# Side-chain changes in an antibody against a Streptomyces WGR domain-containing protein

The target is a WGR domain-containing protein from Streptomyces, possibly a single domain of it.

Target sequence: MKLLVEIEGQTHPLNRVFWVRYAPSGCAVGSLMGEHAASPEQAHKEFTSRQRDRERELRQGYRHELVTKEQWQTTVRPCFTGNCEHAAAA

Starting antibody Fv, numbered sequentially along each chain: VH: EVQLVQSGAEVKKPGSSVKVSCKASGGIFENYAISWVRQAPGQGLEWMGVIIPILDITNYAQKFQGRVTITADESTSTAYMELSSLRSEDTAVYYCARRKAKMIDKLKIDYWGQGTLVTVSS VL: NFMLTQPHSVSESPGKTVTISCTRSSGSIGSNDVQWYQQRPGSAPTTVIYDNSKRFSGVPDRFSGSIDSSSNSASLTISGLKTEDEADYYCQSYDSRGMIMVFGGGTKLTVL

Computed backbone of the complex, before any changes:
Amino acid sequence: MKLLVEIEGQTHPLNRVFWVRYAPSGCAVGSLMGEHAASPEQAHKEFTSRQRDRERELRQGYRHELVTKEQWQTTVRPCFTGNCEHAAAA
Amino acid sequence: EVQLVQSGAEVKKPGSSVKVSCKASGGIFENYAISWVRQAPGQGLEWMGVIIPILDITNYAQKFQGRVTITADESTSTAYMELSSLRSEDTAVYYCARRKAKMIDKLKIDYWGQGTLVTVSS
Amino acid sequence: NFMLTQPHSVSESPGKTVTISCTRSSGSIGSNDVQWYQQRPGSAPTTVIYDNSKRFSGVPDRFSGSIDSSSNSASLTISGLKTEDEADYYCQSYDSRGMIMVFGGGTKLTVL
């Protein structure tokens, strides 16, 4: 049985979307297949196993957000290739 | 146990292309990461690229960018690697390798195919 | 990107313990998980260790993996060496930036 999630007014099964981990700078620093978490909190646990570390990261500004495949290709992929605004100040 | 069965050995001339297949036994593979790794005679392992079919994601090692194409056919549970403009230094055993995709950016290998020898000689 | 450096060869007697090192050239060894693969002569590689220290299914508990932040390295330790352990061993990690795989150069283990 697939869980469903809404992104921008459209419903998607979790196995068709991604959880993205964002550093405080806004740079994407991790990607998890959507089926492995049903909430930002569960996704955070997949990236950071210890509760004290998760609490610290929340205070620092780490975020975990669900995106579609297209959003990943257009807004997330550049951070993994060094082509995002967060990696370059020029 | 998962088996990855690759196509047979090939002998190629410089300047030609080769396409190696890799069939996964049992079940769908669209949410798996499939990497291709080669090994020249007496040398180490060299990563060539990866495909994650469910996400339509491919990525290639810089060395092979422009010469390598990795594809997948979900209906036959088969991945393919095509290397063009072959040279003698492309003589190697080519392996396909698989892991269920979970953390997309964390590339690892669980199971390896048996390898396909490609010999490039004039 | 970074490189993973392994000794070219190591040797040890049956029943003894050997450690194969894998040193990361830049960035922290702890930033990305380390895997270990075994390749016997004429065979495809097989996975021995994943996620720094976890044994793959069917791997004897005499195989262990660890990382050390002070030397910026990973280690594969094989205790109670057997002649069938004679093989090439590769460490591997990844670079999330670029979505690439990085292999060490490999270590030939000889069991004398």
């Amino acid at each position: 049985m697939k869980l469903l999630v809404e992104i921008e007014g459209q419903t998607h099964p979790l196995n068709r979307v991604f959880w993205v981990r964002y550093a405080p700078s806004g740079c994407a620093v991790g990607s998890l297949m959507g089926e492995h978490a049903a909430s930002p909190e569960q996704a955070h646990k997949e990236f950071t196993s210890r509760q004290r570390d998760r609490e610290r990261e929340l205070r620092q500004g780490y975020r975990h957000e669900l995106v579609t495949k297209e959003q990943w290709q257009t807004t997330v992929r550049p951070c993994f290739t060094g082509n995002c605004e967060h990696a370059a100040a020029a | 146990e998962v088996q990855l069965v690759q196509s047979g050995a090939e002998v190629k001339k410089p300047g030609s292309s080769v396409k190696v297949s890799c069939k996964a036994s049992g079940g769908i593979f669209e949410n798996y990461a499939i990497s291709w790794v080669r090994q020249a005679p007496g040398q180490g392992l060299e990563w060539m690229g990866v495909i994650i079919p469910i996400l339509d994601i491919t990525n290639y090692a810089q060395k092979f960018q422009g010469r390598v194409t990795i594809t997948a056919d979900e209906s036959t549970s088969t991945a393919y690697m095509e290397l063009s403009s072959l040279r003698s230094e492309d003589t190697a055993v080519y392996y396909c390798a698989r892991r269920k995709a979970k953390m997309i950016d964390k590339l690892k290998i669980d199971y390896w195919g048996q390898g396909t020898l490609v010999t490039v000689s004039s | 990107n970074f490189m993973l450096t392994q000794p070219h060869s190591v040797s040890e007697s049956p029943g003894k313990t050997v450690t194969i090192s894998c040193t990361r050239s830049s960035g922290s060894i702890g930033s990305n998980d380390v895997q270990w693969y075994q390749q016997r002569p004429g065979s495809a590689p097989t996975t021995v260790i994943y996620d720094n220290s976890k044994r793959f299914s069917g791997v004897p508990d005499r195989f262990s993996g660890s990382i050390d932040s002070s030397s910026n390295s990973a280690s594969l330790t094989i205790s109670g060496l057997k002649t069938e352990d004679e093989a090439d061993y590769y460490c591997q990690s990844y670079d999330s930036r670029g979505m690439i795989m990085v292999f060490g150069g490999g270590t030939k283990l000889t069991v004398l």

Every structure and every shift in binding described here is a computational prediction, unconfirmed by measurement.

## CDR-H2, CDR-H3 and CDR-L3

Trial 1 makes two changes to the starting design, our baseline: heavy-chain Ile54→Leu and light-chain Gly98→Ile. Ile54 rests against target Met33, while Gly98 shares a backbone hydrogen bond with target Phe80. Going by predicted binding, would I regret ordering this pair?

Result: Probably; modelled binding gets worse. Leu54 trades Met33, now met by heavy-chain Asn31, for a backbone hydrogen bond to target Lys69. Ile98 only grazes Phe80. The lost Phe80 bond may matter, but neither change is isolated.

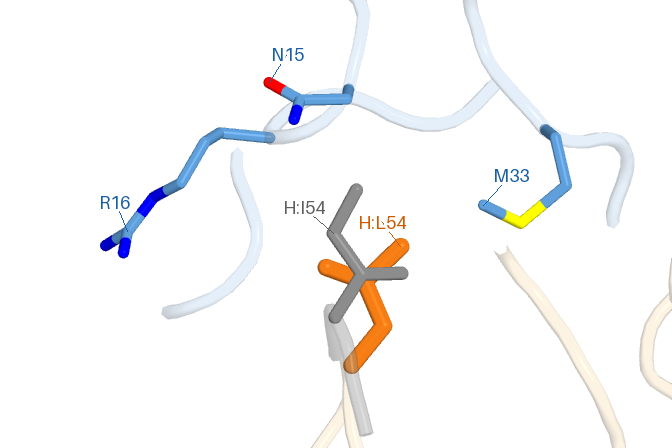
Heavy-chain Ile54→Leu, with the old side chain gray, the new one orange, and target Asn15, Arg16 and Met33 blue. Each close-up shows one of several predicted models, with close polar atoms joined by dashes; the text goes by what most predictions agree on, which may be fewer bonds.

In trial 2, heavy-chain Leu55→Val shortens a CDR-H2 side chain lying against target Phe18. Does it give better predicted affinity than the baseline has?

Result: No, about equal affinity, so it is not kept. Valine still reaches Phe18, which suggests that a smaller hydrophobic group suffices.

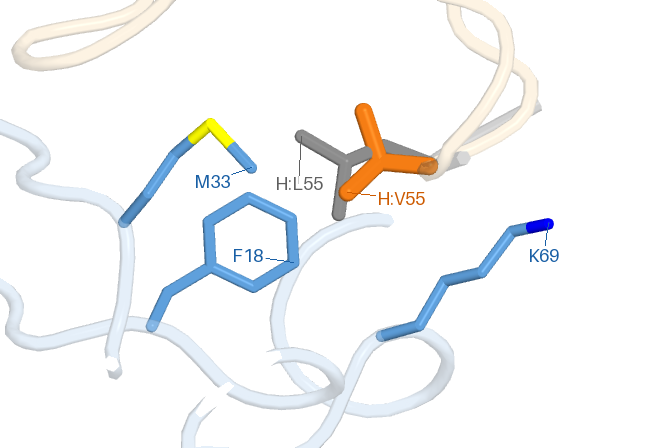
Heavy-chain Leu55→Val beside target Phe18, Met33 and Lys69.

Trial 3 is heavy-chain Ile104→Trp, in CDR-H3. The isoleucine nestles among target Phe18, Ser31 and Met33, hydrogen-bonding backbone to backbone with Ser31. True or false: this change is expected to favor binding.

Result: False; it is predicted to disfavor binding. Tryptophan keeps Phe18 and Met33 but loses Ser31, hydrogen bond included. Its bulk probably pushes the backbones apart.

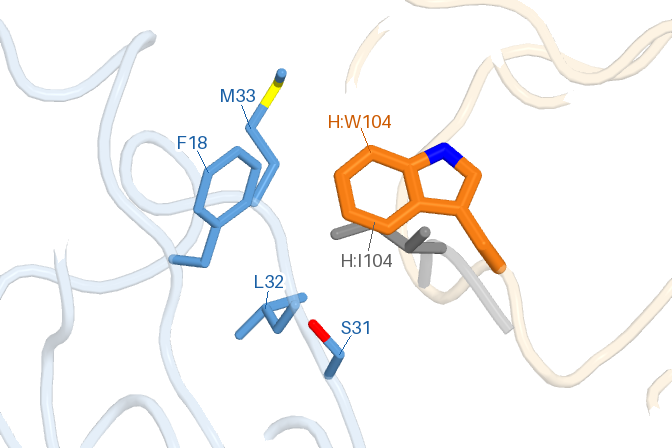
Heavy-chain Ile104→Trp among target Phe18, Ser31, Leu32 and Met33.

## CDR-L3 and target Cys79

Trial 4 pairs heavy-chain Ile57→Thr with light-chain Arg97→Phe. Ile57 contacts target Trp72, and Arg97 hydrogen-bonds to the backbone of target Cys79. Does the pair compromise modelled binding?

Result: No, it matches the baseline, which stays. Thr57 keeps Trp72 and adds packing and a hydrogen bond with target Arg77. Phe97 loses the arginine's bond but lies across target Cys27, Cys79, Phe80 and Gly82, and heavy-chain Ile54 picks up target Phe18. Gains and losses may cancel.

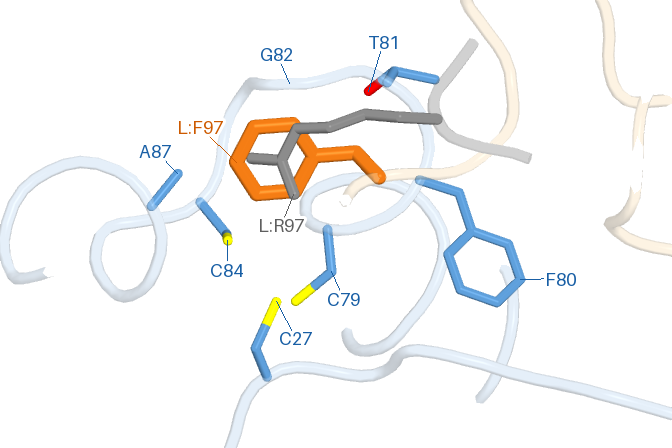
Light-chain Arg97→Phe near target Cys27, Cys79, Phe80 and Gly82.

Trial 5 tries light-chain Arg97→Pro alone, again replacing the hydrogen-bond donor to target Cys79. Is the antibody predicted to be stickier?

Result: No, about equally sticky, and arginine stays. Proline settles against target Val29 and Phe80, nonpolar contacts that plausibly repay the missing bond.

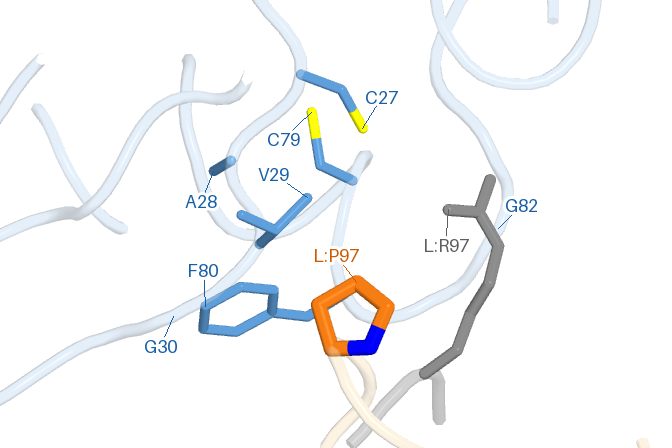
Light-chain Arg97→Pro near target Val29, Cys79 and Phe80.

Trial 6 replaces the same partner of target Cys79 with a branched hydrophobic residue. Does the modelled antibody bind better with light-chain Arg97→Leu?

Result: No, it is predicted to bind far worse. Leucine merely brushes target Cys79, Phe80 and Gly82, although heavy-chain Ile54 gains target Phe18. Position 97 apparently gives up its hydrogen bond without getting close packing in return.

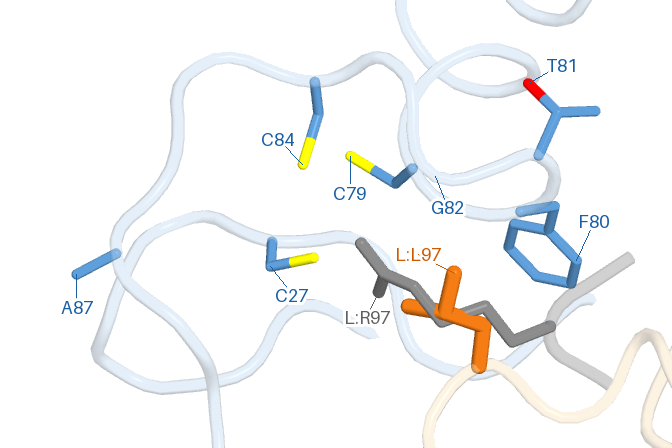
Light-chain Arg97→Leu beside target Cys79, Phe80 and Gly82.

Trial 7, light-chain Arg97→Ser, puts a short polar group where the long arginine reaches target Cys79. Do the predictions say I'd regret ordering it?

Result: Probably; computed binding weakens. Serine makes only glancing contact with target Phe80 and seems too short to replace the bond. The contacts do not explain why leucine fares worse still.

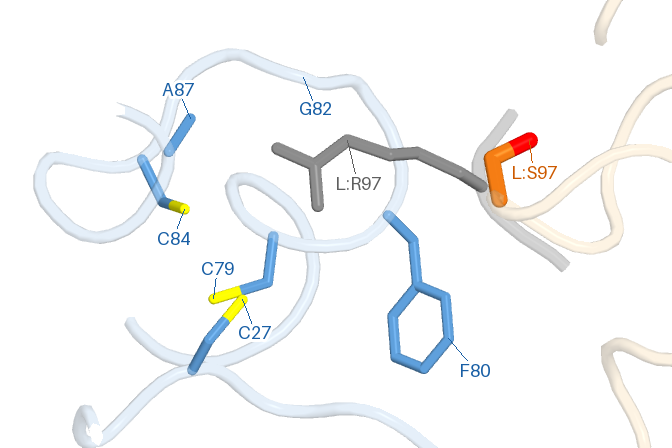
Light-chain Arg97→Ser with target Cys27, Cys79 and Phe80.

## Heavy-chain loops around target Phe18, Phe47 and Trp72

Trial 8 combines heavy-chain Leu55→Met and Met103→Val. Leu55 touches target Phe18, while Met103, in CDR-H3, sits against target Leu32, Glu46 and Phe47. Does the combination give better computed affinity than the baseline has?

Result: No, poorer predicted affinity. Met55 retains Phe18 and adds target Trp72 and a backbone hydrogen bond to target Gln73, but Val103 reaches only Phe47. Underfilling that site is a plausible cause, though the changes are not tested separately.

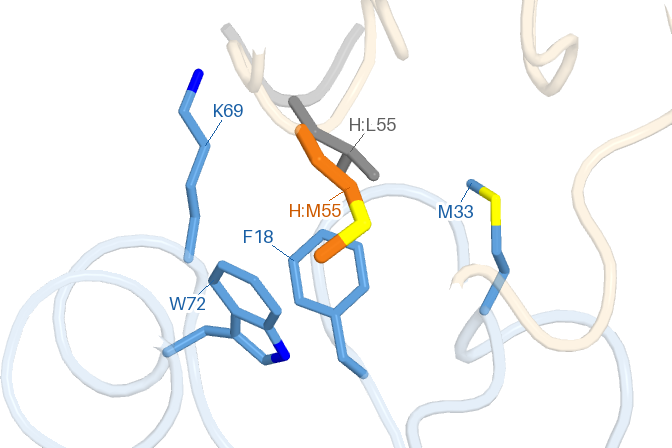
Heavy-chain Leu55→Met beside target Phe18, Met33, Lys69 and Trp72.

Trial 9, heavy-chain Leu55→Asp, places a charge where leucine meets target Phe18. True or false: relative to the baseline, this would favor modelled binding.

Result: False; it is expected to disfavor binding. Aspartate still contacts Phe18 and gains a backbone hydrogen bond to target Gln73. Stripping water from a carboxylate beside an aromatic ring probably costs more than that bond returns.

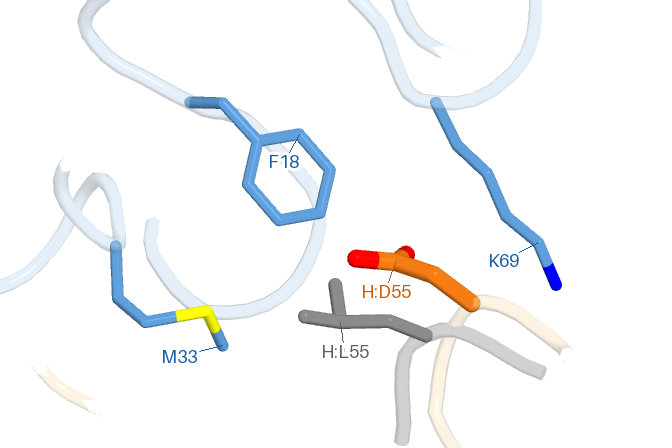
Heavy-chain Leu55→Asp with target Phe18, Met33 and Lys69.

Trial 10 makes heavy-chain Asn31→Asp and Ile57→Arg. Asn31, in CDR-H1, skims target Met33 and Glu35, and Ile57 leans on target Trp72. Do these changes compromise predicted binding?

Result: Yes, they compromise it. Asp31 lands near the negative Glu35. Arg57 keeps Trp72 but also lies against the positive target Arg77. Like-charge repulsion at either site could be responsible.

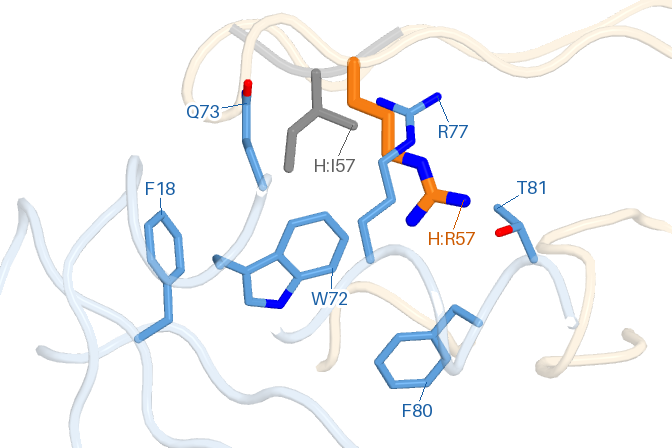
Heavy-chain Ile57→Arg near target Trp72, Gln73 and Arg77.

Trial 11, heavy-chain Ile54→Trp, enlarges the CDR-H2 residue resting on target Met33. Does it make the modelled antibody stickier?

Result: No, it is predicted to be about equally sticky and is set aside. Tryptophan leaves Met33 for target Phe18 and Lys69, with a backbone hydrogen bond to the latter, while heavy-chain Ile57 gains target Arg77. This looks like an even exchange.

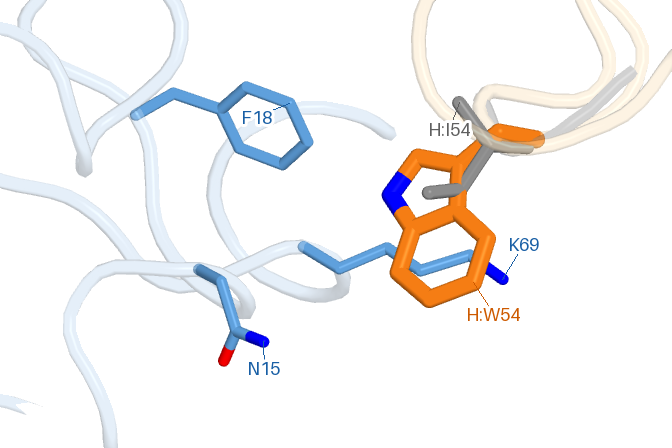
Heavy-chain Ile54→Trp near target Asn15, Phe18 and Lys69, with the old antibody overlaid on the new pose.

Trial 12 joins heavy-chain Leu55→Val with Thr58→Ala. Leu55 contacts target Phe18, whereas Thr58 hardly reaches target Arg77. Is the antibody expected to bind better with both?

Result: No, about the same, so the baseline stands. Val55 touches target Arg16 and Phe18. Backbone hydrogen bonds link heavy-chain Ile54, Val55 and Ala58 to target Arg16, Lys69 and Arg77, respectively. Extra hydrogen bonds need not help, perhaps because they replace bonds to water.

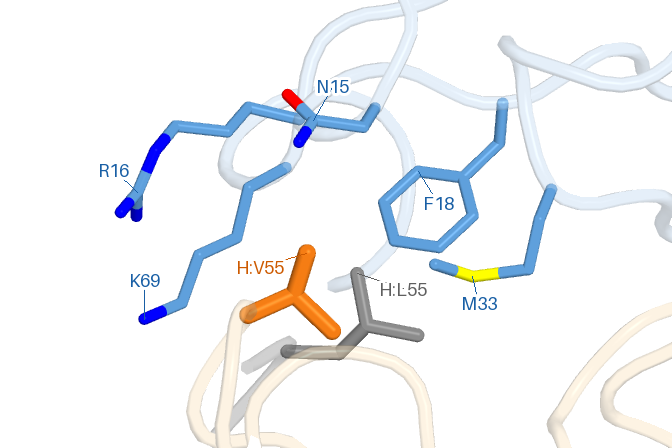
Heavy-chain Leu55→Val among target Arg16, Phe18 and Lys69.

Trial 13 combines heavy-chain Leu55→Val and Met103→Tyr. Leu55 meets target Phe18, and Met103 meets target Leu32, Glu46 and Phe47. On computed binding, is this an order I'd regret?

Result: No, it improves predicted binding, and both changes enter the baseline. Tyr103 keeps methionine's partners and hydrogen-bonds to the side chain and backbone of Glu46. Val55 contacts target Phe18 and Trp72 and makes a backbone hydrogen bond to target Arg77, which heavy-chain Ile57 now touches too. Since Val55 alone was neutral, tyrosine probably drives the gain, perhaps because its ring fills the site better.

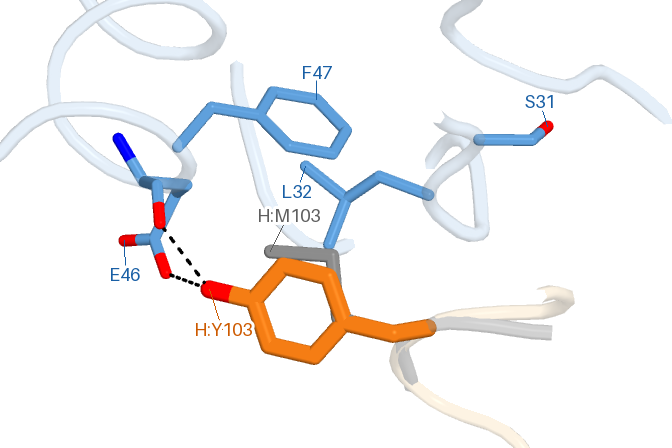
Heavy-chain Met103→Tyr with target Ser31, Leu32, Glu46 and Phe47.

Trial 14, heavy-chain Ile57→Leu, moves the branch point of a side chain now touching target Trp72 and Arg77. Does it give better predicted affinity than the new baseline has?

Result: Yes, better predicted affinity, and it is carried forward. Leucine keeps Trp72 and lets go of Arg77, while light-chain Met99 gains a backbone hydrogen bond with target Phe80. Its shape may let the loops settle more comfortably, but the local contacts offer no clear explanation.

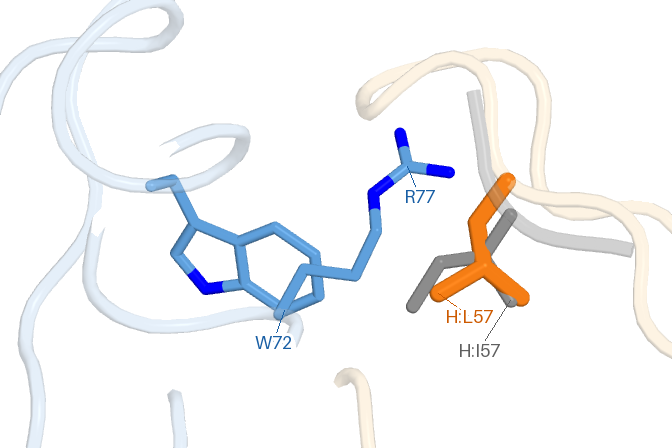
Heavy-chain Ile57→Leu beside target Trp72 and Arg77.

## Along the target strand from Val29 to Met33

Trial 15 makes heavy-chain Leu57→Glu and Asp105→His. Leu57 rests on target Trp72. Asp105, in CDR-H3, contacts target Gly30 and Phe80 and hydrogen-bonds to the backbone of target Ser31. True or false: the pair is predicted to favor binding.

Result: False; it disfavors modelled binding. His105 preserves the aspartate's contacts. Glu57 leaves Trp72 for a salt bridge with target Arg77, and heavy-chain Asp56 loses its backbone hydrogen bond to that arginine. The bridge may be a poor substitute for hydrophobic packing, though histidine could share the blame.

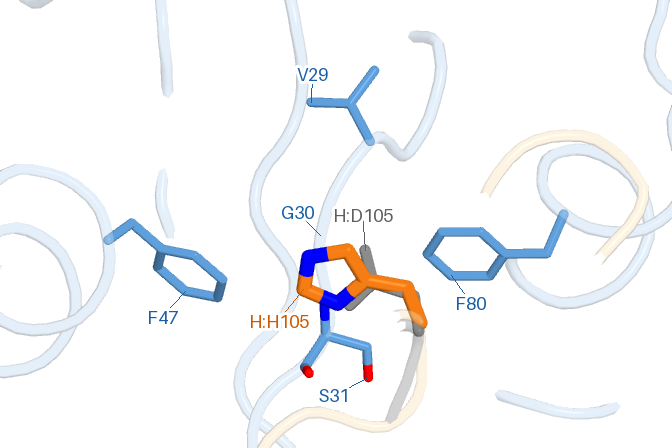
Heavy-chain Asp105→His near target Gly30, Ser31 and Phe80.

Trial 16 introduces heavy-chain Asn31→Tyr and light-chain Ser96→Tyr. Asn31 just grazes target Met33, and Ser96, in CDR-L3, sits against target Phe80. Do the two rings compromise computed binding?

Result: No, the variant matches the baseline and is not kept. Tyr31 contacts target Asn15 and Met33, Tyr96 contacts target Val29 and Phe80, and heavy-chain Ile54 gains Met33. However, heavy-chain Asp56 loses a hydrogen bond to target Gln73, and heavy-chain Ile104 loses target Phe18, possibly offsetting those additions.

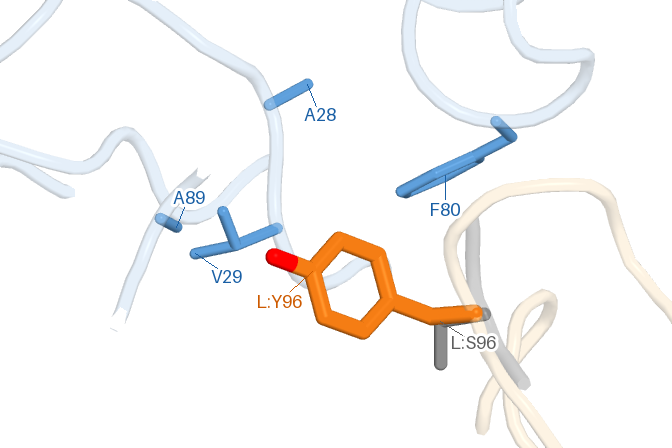
Light-chain Ser96→Tyr with target Ala28, Val29 and Phe80.

Trial 17, heavy-chain Ala101→Ile, alters a CDR-H3 residue in faint contact with target Met33. Is the antibody expected to become stickier?

Result: Yes, stickier in the prediction, and the change joins the baseline. Ile101 packs against Met33, as heavy-chain Ile104 now does too. Covering more of that nonpolar side chain probably accounts for the gain.

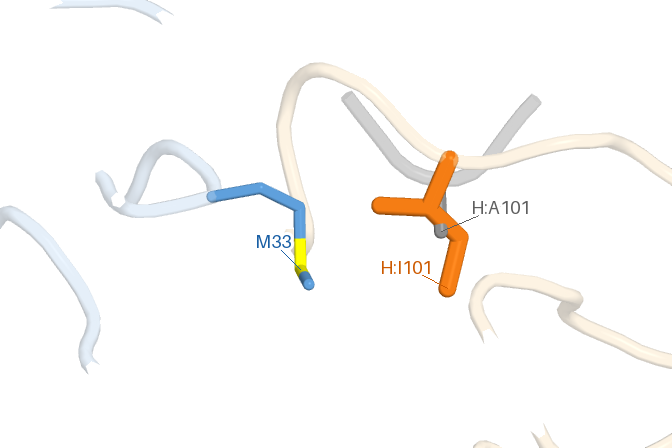
Heavy-chain Ala101→Ile beside target Met33.

Trial 18 pairs heavy-chain Ile101→Leu with Tyr103→Phe. Ile101 contacts target Met33, while Tyr103 lies against target Leu32, Glu46 and Phe47 and hydrogen-bonds to Glu46. Does the modelled antibody bind better with these changes?

Result: No, predicted binding is about the same, and the baseline stays. Both residues keep their packing partners, but the bonds to Glu46 vanish with the hydroxyl. Unless the changes offset each other, the ring at 103 matters more than those bonds.

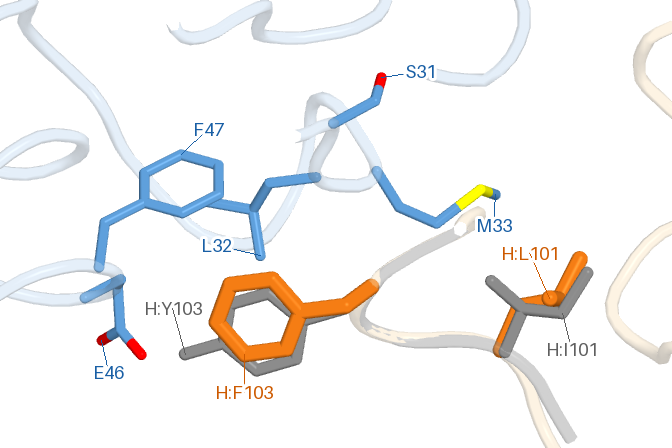
Heavy-chain Tyr103→Phe and Ile101→Leu among target Leu32, Met33, Glu46 and Phe47.

## The whole interface

The best design is that of trial 17, carrying heavy-chain Leu55→Val, Ile57→Leu, Ala101→Ile and Met103→Tyr. It is predicted to bind far better than the start, with a confidently modelled interface.

Final sequence: VH: EVQLVQSGAEVKKPGSSVKVSCKASGGIFENYAISWVRQAPGQGLEWMGVIIPIVDLTNYAQKFQGRVTITADESTSTAYMELSSLRSEDTAVYYCARRKIKYIDKLKIDYWGQGTLVTVSS VL: NFMLTQPHSVSESPGKTVTISCTRSSGSIGSNDVQWYQQRPGSAPTTVIYDNSKRFSGVPDRFSGSIDSSSNSASLTISGLKTEDEADYYCQSYDSRGMIMVFGGGTKLTVL

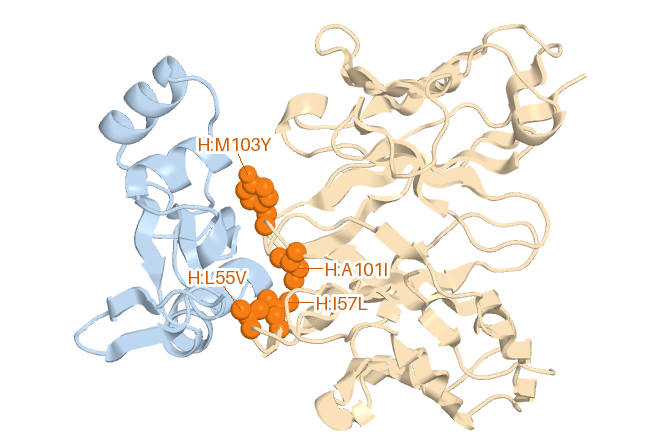
The final complex, with the target pale blue, the antibody pale orange and side chains that differ from the start as orange spheres.

The predictions favor a heavy-chain CDR-H3 that pairs with the target strand and covers the hydrophobic residues around it. Its Lys102 and Ile104 bond backbone to backbone with target Met33 and Ser31, Lys102 forms a salt bridge with target Glu46, and Asp105 also bonds to Ser31. In this loop, position 101 suits isoleucine or apparently leucine, and 103 suits an aromatic ring against target Leu32 and Phe47.

In heavy-chain CDR-H2, they favor moderate hydrophobic side chains: valine or leucine at 55 against target Phe18, and leucine at 57 against target Trp72. Light-chain Gly98 and Met99 hold target Phe80, while light-chain position 97 seems to need either a hydrogen bond or close packing.

They argue against tryptophan at heavy-chain 104, aspartate at heavy-chain 55, and serine or especially leucine at light-chain 97. Paired changes suggest, less firmly, avoiding a small residue at heavy-chain 103, a bulky one at light-chain 98, a charge at heavy-chain 57, and an acidic group beside target Glu35.